# Side-chain choices for a nanobody against histidine–tRNA ligase

This site on a cytoplasmic-like histidine–tRNA ligase from birds (Neognathae) mixes nonpolar and charged side chains across helices and loops. A binder has to cover the greasy surface without stripping water from charges it cannot pair. All structures and binding effects here are computed estimates, plausible but not measured.

Target sequence: MSCVFPRGRSLPPARLSPQAAGEKVRATETEVLVATPQKHLLTARLKLISELWDAGIKAEMLYKKDPKLLKQLQYCEDTGIPLAAIVGEQELTDGVVKLRDVATREEVDIPREKLVAEIRRRLAP

Starting nanobody: EVQLVESGGGLVQPGGSLTLSCAASGSTSNILYMAWYRQAPGKKRELVAGIAIKGLTAYADSVKGRFTISRDNAKNSVYLQMNSLRAEDTAVYYCAVIKQYSPGRRHWGQGTLVTVSS

This is the structural model for those sequences.
């Protein structure tokens, strides 16, 4: 998990939401963000996240129409989500999902049918 | 907690139309997204259509151009207009909501049966 924000610093500012703001809503509870890098892929995000939810994985996505990939990855960093499952037009064609470790920025293409197992492996203690 | 009640299912001939409705009650603040899923006998539940609080819609390829999702924010309700129905659209249709701050959790209704048969 990202421990960068809460550790060793002065108390965070108490603006709309005291303490590290939205992070107090269990920012680390989400395990995977489903992300898309191109326009017109909301349906693809919903289909993939539905598969992850069916498998019991705590997944989120942004519900904006065409969010920029950088904004989706920044959301992971800001909230402490450890993994991003990135699916673009090429990944859909190839039957893969690009799985990104948010902290290390390493990306690996995982066959769609093996994605749940790989996510579970990476999240295992 | 949120409760979801679907209605509008029934028997219809191929080429016919139905409108499904889903009303959300209870803890309806923080709803980000409402969607319809369906499950045919012996098959996995699949996404049909969804609509975000700001009106952005998404459709499965199999229903695009035939189904239209819409919503009424004042009533916390979502509707699925189904036109040009086909036998393969036969399924139990489930309403689902996704709330902010509840990752990985969909809230489900009880389902409404749609049968498309001659």
């Amino acid at each position: 998990m990202s421990c960068v924000f809460p550790r060793g610093r002065s108390l965070p500012p108490a603006r709309l939401s005291p303490q590290a703001a939205g992070e107090k809503v269990r920012a680390t509870e989400t395990e995977v963000l489903v992300a898309t890098p191109q326009k017109h892929l909301l349906t693809a995000r919903l289909k993939l996240i539905s598969e992850l939810w069916d498998a019991g994985i705590k997944a989120e996505m942004l519900y904006k129409k065409d969010p920029k990939l950088l904004k989706q990855l920044q959301y992971c960093e800001d909230t402490g989500i450890p993994l991003a499952a990135i699916v673009g037009e090429q990944e859909l064609t190839d039957g893969v999902v690009k799985l990104r470790d948010v902290a290390t920025r390493e990306e690996v293409d995982i066959p769609r049918e093996k994605l749940v197992a790989e996510i579970r492996r990476r999240l295992a203690p | 907690e949120v409760q979801l009640v679907e209605s509008g299912g029934g028997l219809v001939q191929p080429g016919g139309s139905l409108t499904l409705s889903c009303a959300a009650s209870g803890s309806t603040s923080n709803i980000l997204y409402m969607a319809w899923y369906r499950q045919a006998p012996g098959k996995k539940r699949e996404l049909v259509a969804g609509i975000a609080i700001k009106g952005l819609t998404a459709y499965a390829d199999s229903v695009k151009g035939r189904f239209t999702i819409s919503r009424d924010n004042a009533k916390n309700s979502v509707y699925l207009q189904m036109n040009s129905l086909r036998a393969e659209d036969t399924a139990v249709y489930y309403c689902a909501v996704i709330k902010q701050y509840s990752p990985g959790r969909r809230h489900w209704g009880q389902g409404t049966l749609v049968t498309v048969s001659s």

Numbering is sequential along each chain. Replacements are always in the nanobody, and each variant is compared with its parent, the best design so far.

## K54→D

K54, in CDR2, has no steady contact with the target. With aspartate here, the nanobody is predicted to bind far better, and this variant becomes the parent. The pose shifts, and the new D54 forms a salt bridge with target K39 while touching and hydrogen bonding to target Y63. An acid probably suits this lysine-rich region better than another lysine does.

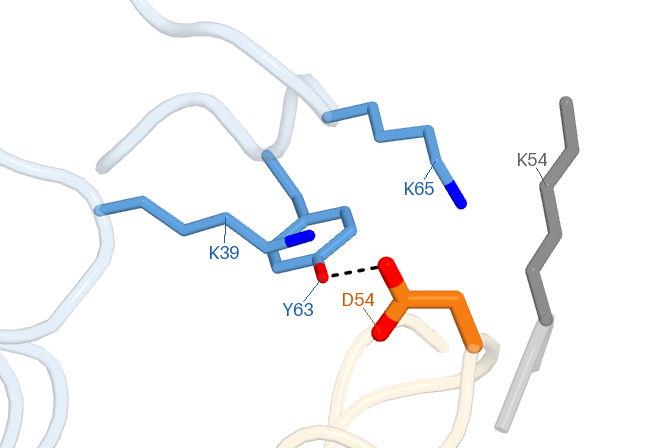
K54→D, with the old side chain gray, the new one orange, and target K39, Y63 and K65 blue. Here and below, any dashes link polar atoms that lie close in one sampled model; some don't hold up in repeat predictions, and the text doesn't count them.

## I98→Y and P103→S

In CDR3, I98 rests on target W53, and P103 on target E29, T30 and K58. The modelled interaction gets weaker. Y98 still meets W53 and S103 hydrogen bonds to target T28 and E29, but hydrogen bonds to target R45 and T43 disappear elsewhere, perhaps outweighing those gains.

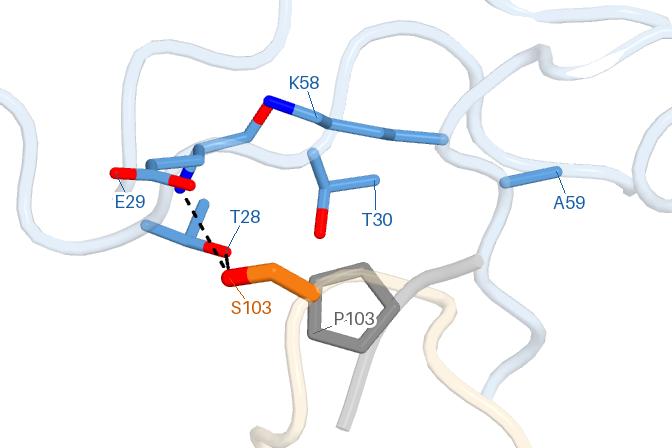
P103→S beside target T28, E29, T30 and K58.

## A58→Q

A58, in CDR2, sits against target L42 and T43. Glutamine is computed to be strongly unfavorable. No reliable pose emerges, which suggests that a long polar side chain fits poorly against this helix.

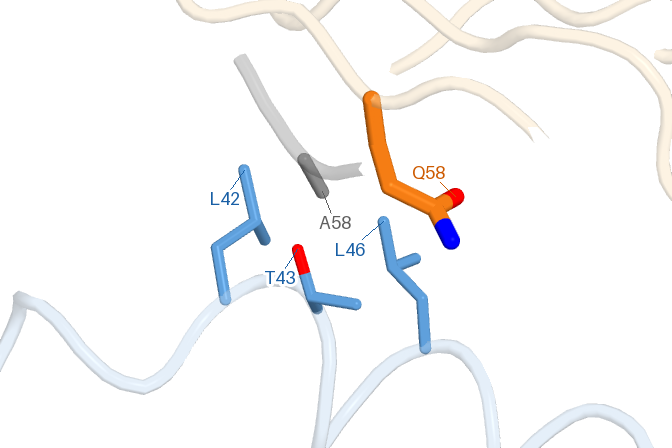
A58→Q with target L42, T43 and L46.

## Y33→K and P103→E

Y33, in CDR1, contacts target L42, L46, M61 and Y63 and hydrogen bonds to target R45, while P103 lies by target E29. Together the replacements are expected to hurt greatly, and the pose becomes uncertain. Lysine in a nonpolar patch or glutamate beside another acid could each be responsible.

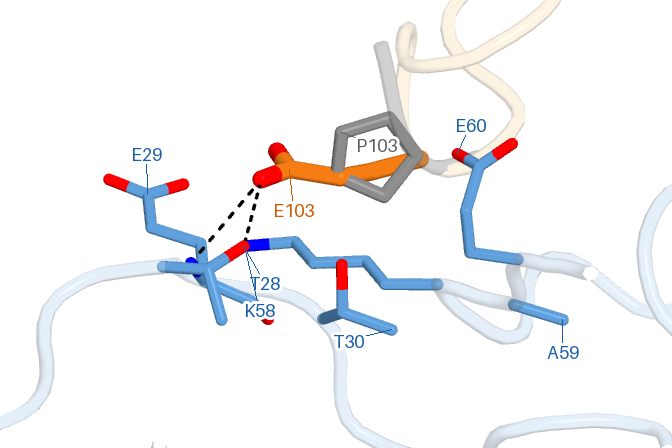
P103→E near target E29, T30, K58 and E60.

## Y59→H and P103→K

The backbone of Y59, in CDR2, hydrogen bonds to target T43, and P103 touches target E29, T30 and K58. This variant is predicted to bind worse. Both new residues only graze the target, so the lost hydrogen bond and looser packing are plausible causes.

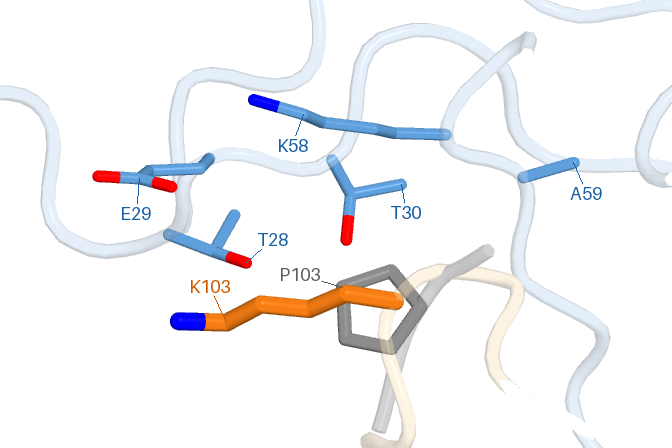
P103→K alongside target T28, E29, T30 and K58.

## L56→F and P103→V

L56, in CDR2, lies against target K39, L42 and Y63, while P103 meets the target loops around T30 and K58. The modelled interaction gets much weaker. Both replacements remain nonpolar, but without a dependable pose, contacts cannot explain the loss.

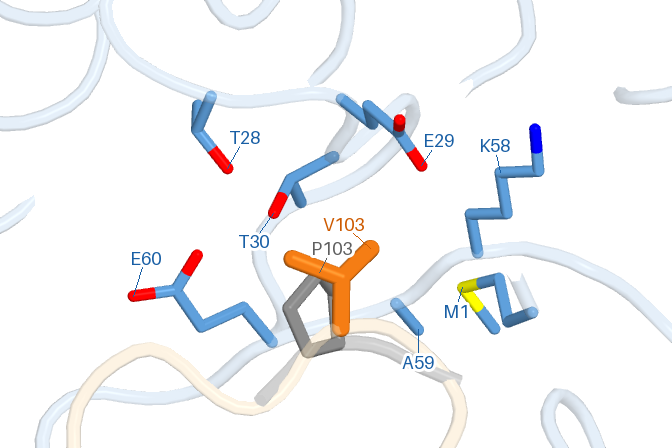
P103→V among target E29, T30, K58 and E60.

## P103→G

Here P103, which contacts target E29, T30 and K58, changes alone. The replacement is computed to be highly unfavorable. G103 makes backbone hydrogen bonds to target T30 and A59, but the pose shifts and binder Y33 loses target L42, R45 and M61. In this parent, proline may hold CDR3 in a shape compatible with those contacts.

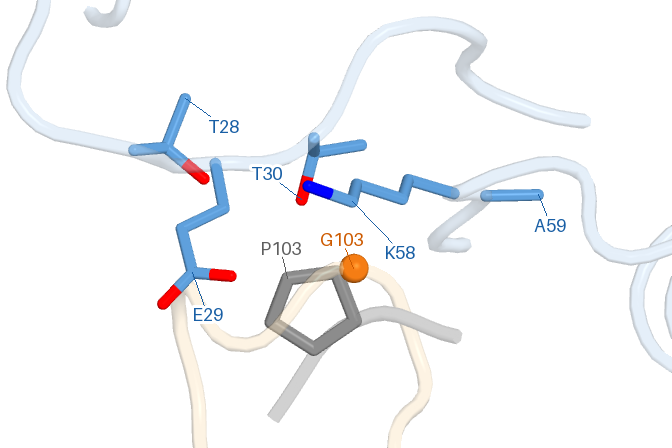
P103→G with target E29, T30, K58 and A59.

## L56→E and R106→G

L56 touches target K39, L42 and Y63. R106, in CDR3, leans on target W53 and forms a salt bridge with target D54. The pair is expected to help greatly and is carried forward.

E56 keeps the L42 contact, G106 only brushes W53, and binder L32 and Y33 now reach target L62. Salt bridges to target D54 and K39 are both lost. Removing the arginine may let the nanobody settle differently, or glutamate may suit the nearby lysines, but the effects cannot be separated.

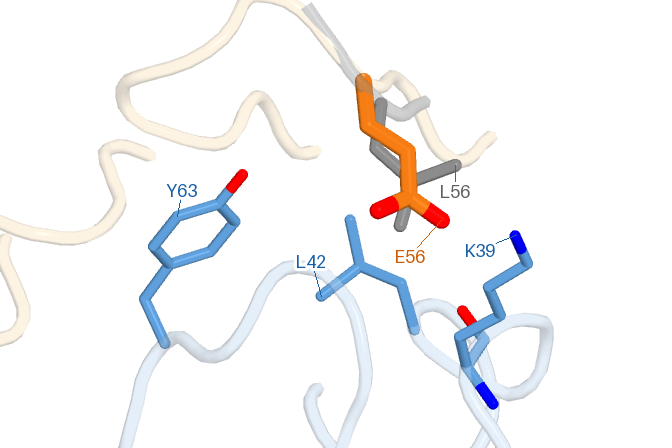
L56→E beside target K39, L42 and Y63.

## D54→K, E56→L, I98→R and Y101→D

Binder D54 hydrogen bonds to target Y63, E56 touches target L42, and I98 sits among target I49, W53 and M61. Y101, in CDR3, rests on target Y75 and T79, with backbone hydrogen bonds to target T28, E60 and Y75. The combination is predicted to bind worse.

In a shifted pose, R98 pairs with target E60 and L56 gains neighbors, but K54 and D101 find no stable partners. Those losses may outweigh the gains.

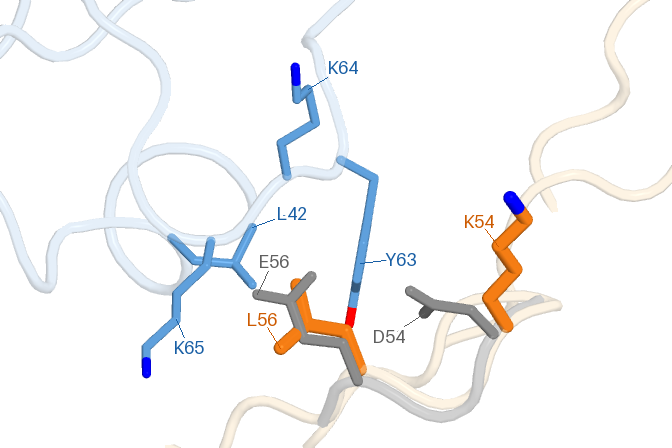
E56→L and D54→K near target L42, Y63, K64 and K65, with the old binder laid onto the new pose.

## Y33→D and Y101→N

Y33 contacts target L42, R45 and M61 through Y63, while Y101 covers target Y75 and T79. These replacements are computed to be unfavorable. D33 forms a salt bridge with target R45, and N101 hydrogen bonds to target E60 and Y75. The polar contacts apparently fail to repay the lost ring packing.

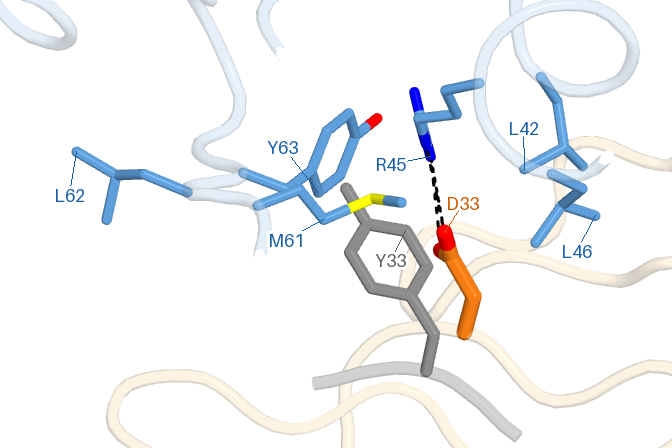
Y33→D with target L42, R45, L46, M61 and Y63.

## Y33→V, A58→V, I98→F and Q100→H

Y33 and A58 both touch target L42, I98 meets target I49, W53 and M61, and Q100 in CDR3 contacts target L62 and Y75. Predicted binding is about the same, so the parent stays. V33 and F98 add contact with target L46, V58 keeps alanine's partners, and H100 retains only L62. Nonpolar gains may balance the loss of tyrosine's hydrogen bonds.

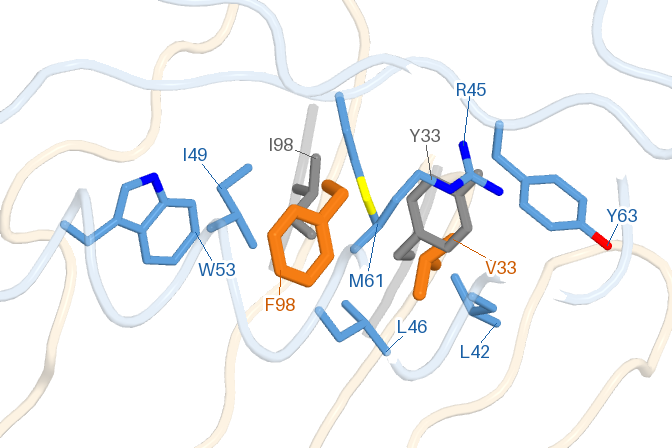
Y33→V and I98→F among target L42, L46, I49, W53 and M61.

## L32→R

L32, in CDR1, lies on target L62 and Y63. The modelled interaction is essentially unchanged, and arginine is not kept. R32 still touches Y63, while binder Q100 gains contacts there and Y101 loses backbone hydrogen bonds, possibly an even trade.

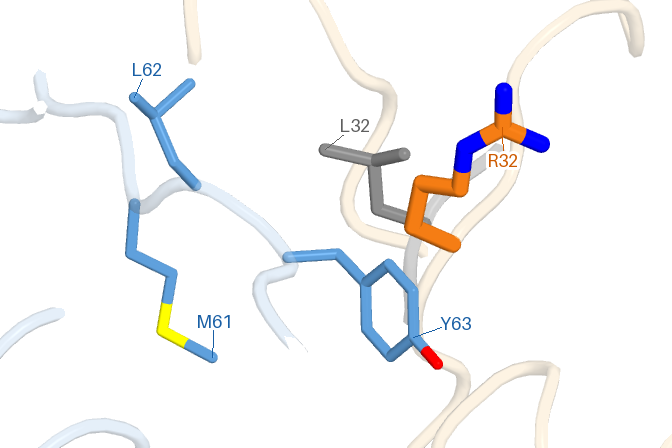
L32→R beside target M61, L62 and Y63.

## G50→Y and Y59→A

In CDR2, G50 is only just in reach of target L46, as Y59 is of target T43. Replacing both is expected to hurt badly. Y50 presses on target L42 and L46, A59 has no lasting contact, and binder Y33 loses its hydrogen bonds. The added ring may crowd CDR1, although losing Y59 could also matter.

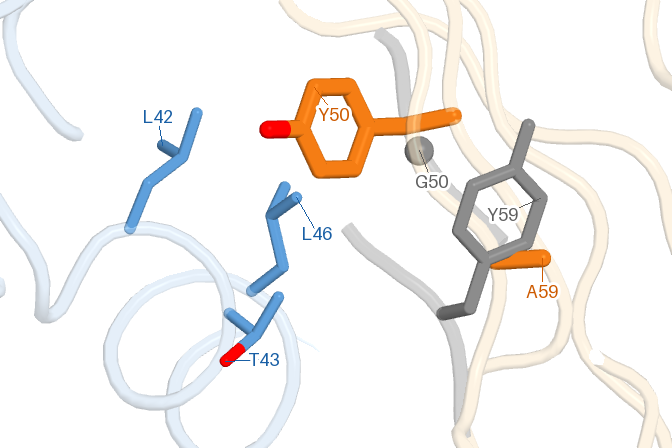
G50→Y and Y59→A with target L42, T43 and L46.

## E56→L, A58→V, I98→L and R105→E

E56 and A58 contact target L42, I98 meets target I49, W53 and M61, and R105 in CDR3 sits near the like-charged target K58. The modelled interaction weakens. E105 removes that repulsion but forms no salt bridge, and in a shifted pose L98 misses I49 while binder Y33 loses target R45 and M61. Poorer overall seating is a likely cause.

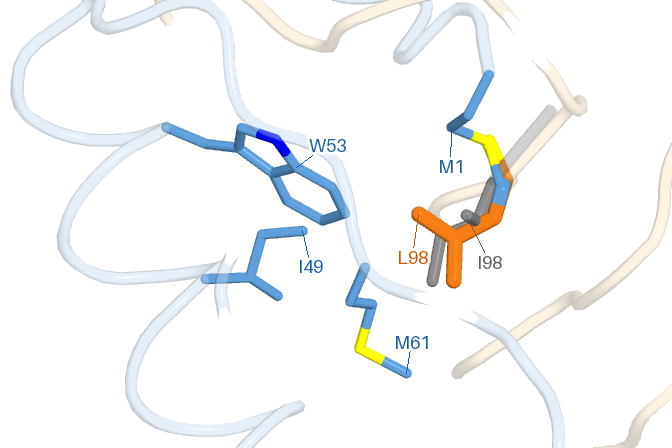
I98→L near target I49, W53 and M61, with the old binder laid onto the new pose.

## L32→N, Y33→I, Q100→H and P103→G

L32, Y33 and Q100 all touch target L62, Y33 also hydrogen bonds to target R45, and P103 rests on target E29, T30 and K58. This variant is predicted to bind better and becomes the parent.

I33 fits among target L42, L46, M61 and Y63, and H100 hydrogen bonds to that tyrosine's backbone. N32 and G103 make only glancing contacts, but the backbone of binder G104 now bonds to target T30. Glycine alone was computed to be highly unfavorable in an earlier parent, so its effect probably depends on the surrounding residues.

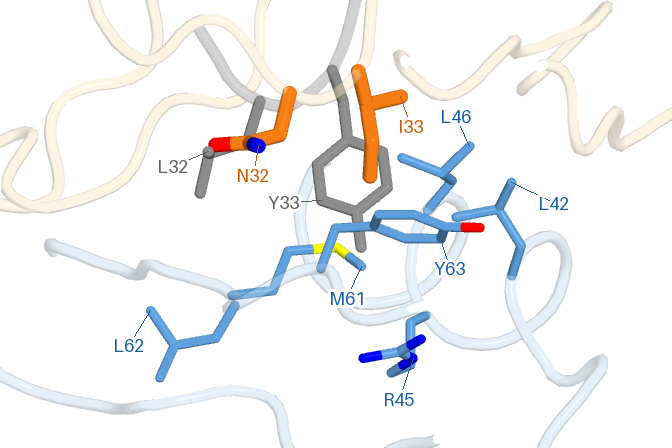
Y33→I and L32→N with target L42, L46, M61, L62 and Y63.

## D54→F, A58→F, K99→N and G106→W

Binder D54 hydrogen bonds to target Y63, and A58 abuts target L42 and T43. In CDR3, K99 and G106 skim target E60 and W53, respectively. The set is computed to be very unfavorable.

The new rings all find target surface while N99 stays peripheral, but binder I33 loses target M61, and E56 loses its packing on target L42 and Y63. Added bulk may disturb the fit, and the acid at position 54 is gone too.

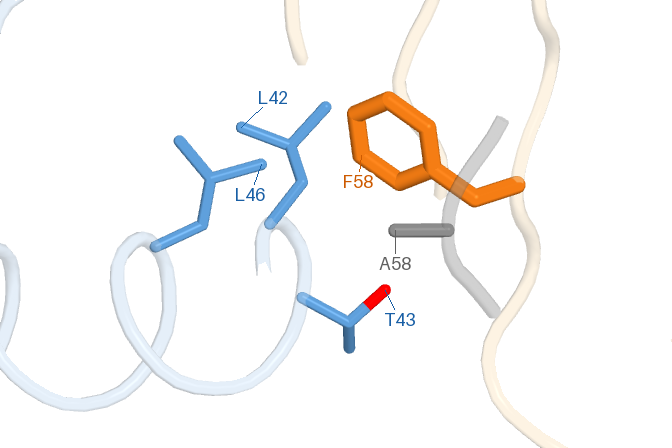
A58→F beside target L42, T43 and L46.

## H100→M and Y101→F

H100 touches target L62 and bonds to the target Y63 backbone, while Y101 lies on target Y75. The pair is expected neither to help nor to hurt, and the parent stands. M100 exchanges the hydrogen bond for contact with Y75. F101 preserves tyrosine's contacts, suggesting that the hydroxyl is dispensable.

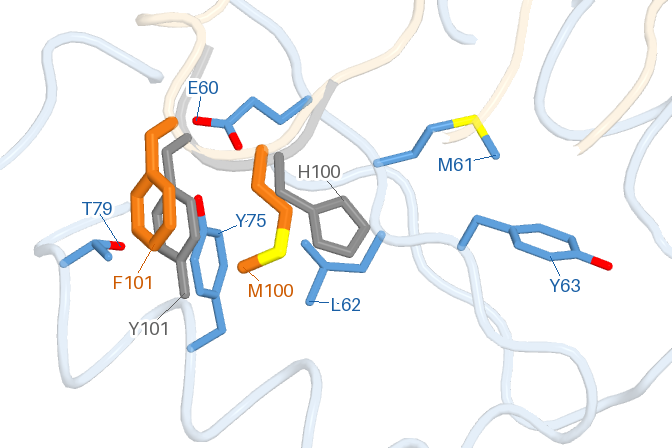
Y101→F and H100→M near target E60, L62, Y63 and Y75.

## What the predictions favor

The best design overall carries L32→N, Y33→I, K54→D, L56→E, Q100→H, P103→G and R106→G. It is predicted to bind far better than the start, with a confidently modelled interface.

Final nanobody: EVQLVESGGGLVQPGGSLTLSCAASGSTSNINIMAWYRQAPGKKRELVAGIAIDGETAYADSVKGRFTISRDNAKNSVYLQMNSLRAEDTAVYYCAVIKHYSGGRGHWGQGTLVTVSS

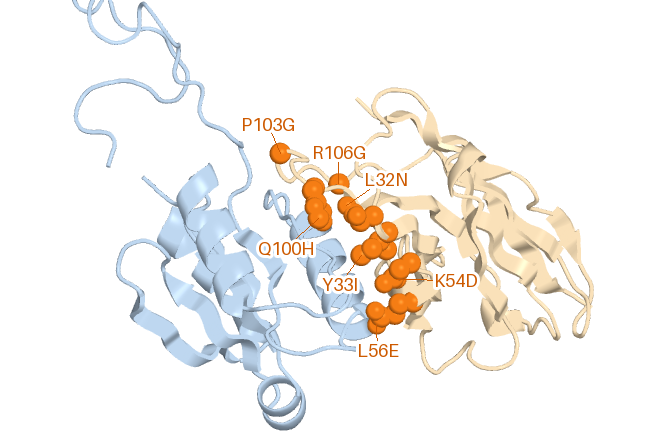
The final complex, with the target pale blue, the binder pale orange, and side chains that differ from the start as orange spheres.

The predictions favor a nonpolar center, with binder position 33 covering target L42, L46, M61 and Y63, and position 98 covering target I49, W53 and M61. Isoleucine serves at both, and framework residues Y37, L47 and W108 extend the cover along the target helix.

Around that center, they favor aspartate at binder position 54 beside target Y63, and a small side chain at 58. Grouped replacements lend less direct support to glutamate at 56, an aromatic ring at 101 against target Y75, and glycine at 50 and 106.

Variants with charges at 33 or 98, or bulk at 50 or 58, are predicted to bind worse, even when they gain a salt bridge or extra packing. Position 103 calls for care, since every variant that replaces its proline is computed to be unfavorable except the one combining glycine with N32, I33 and H100.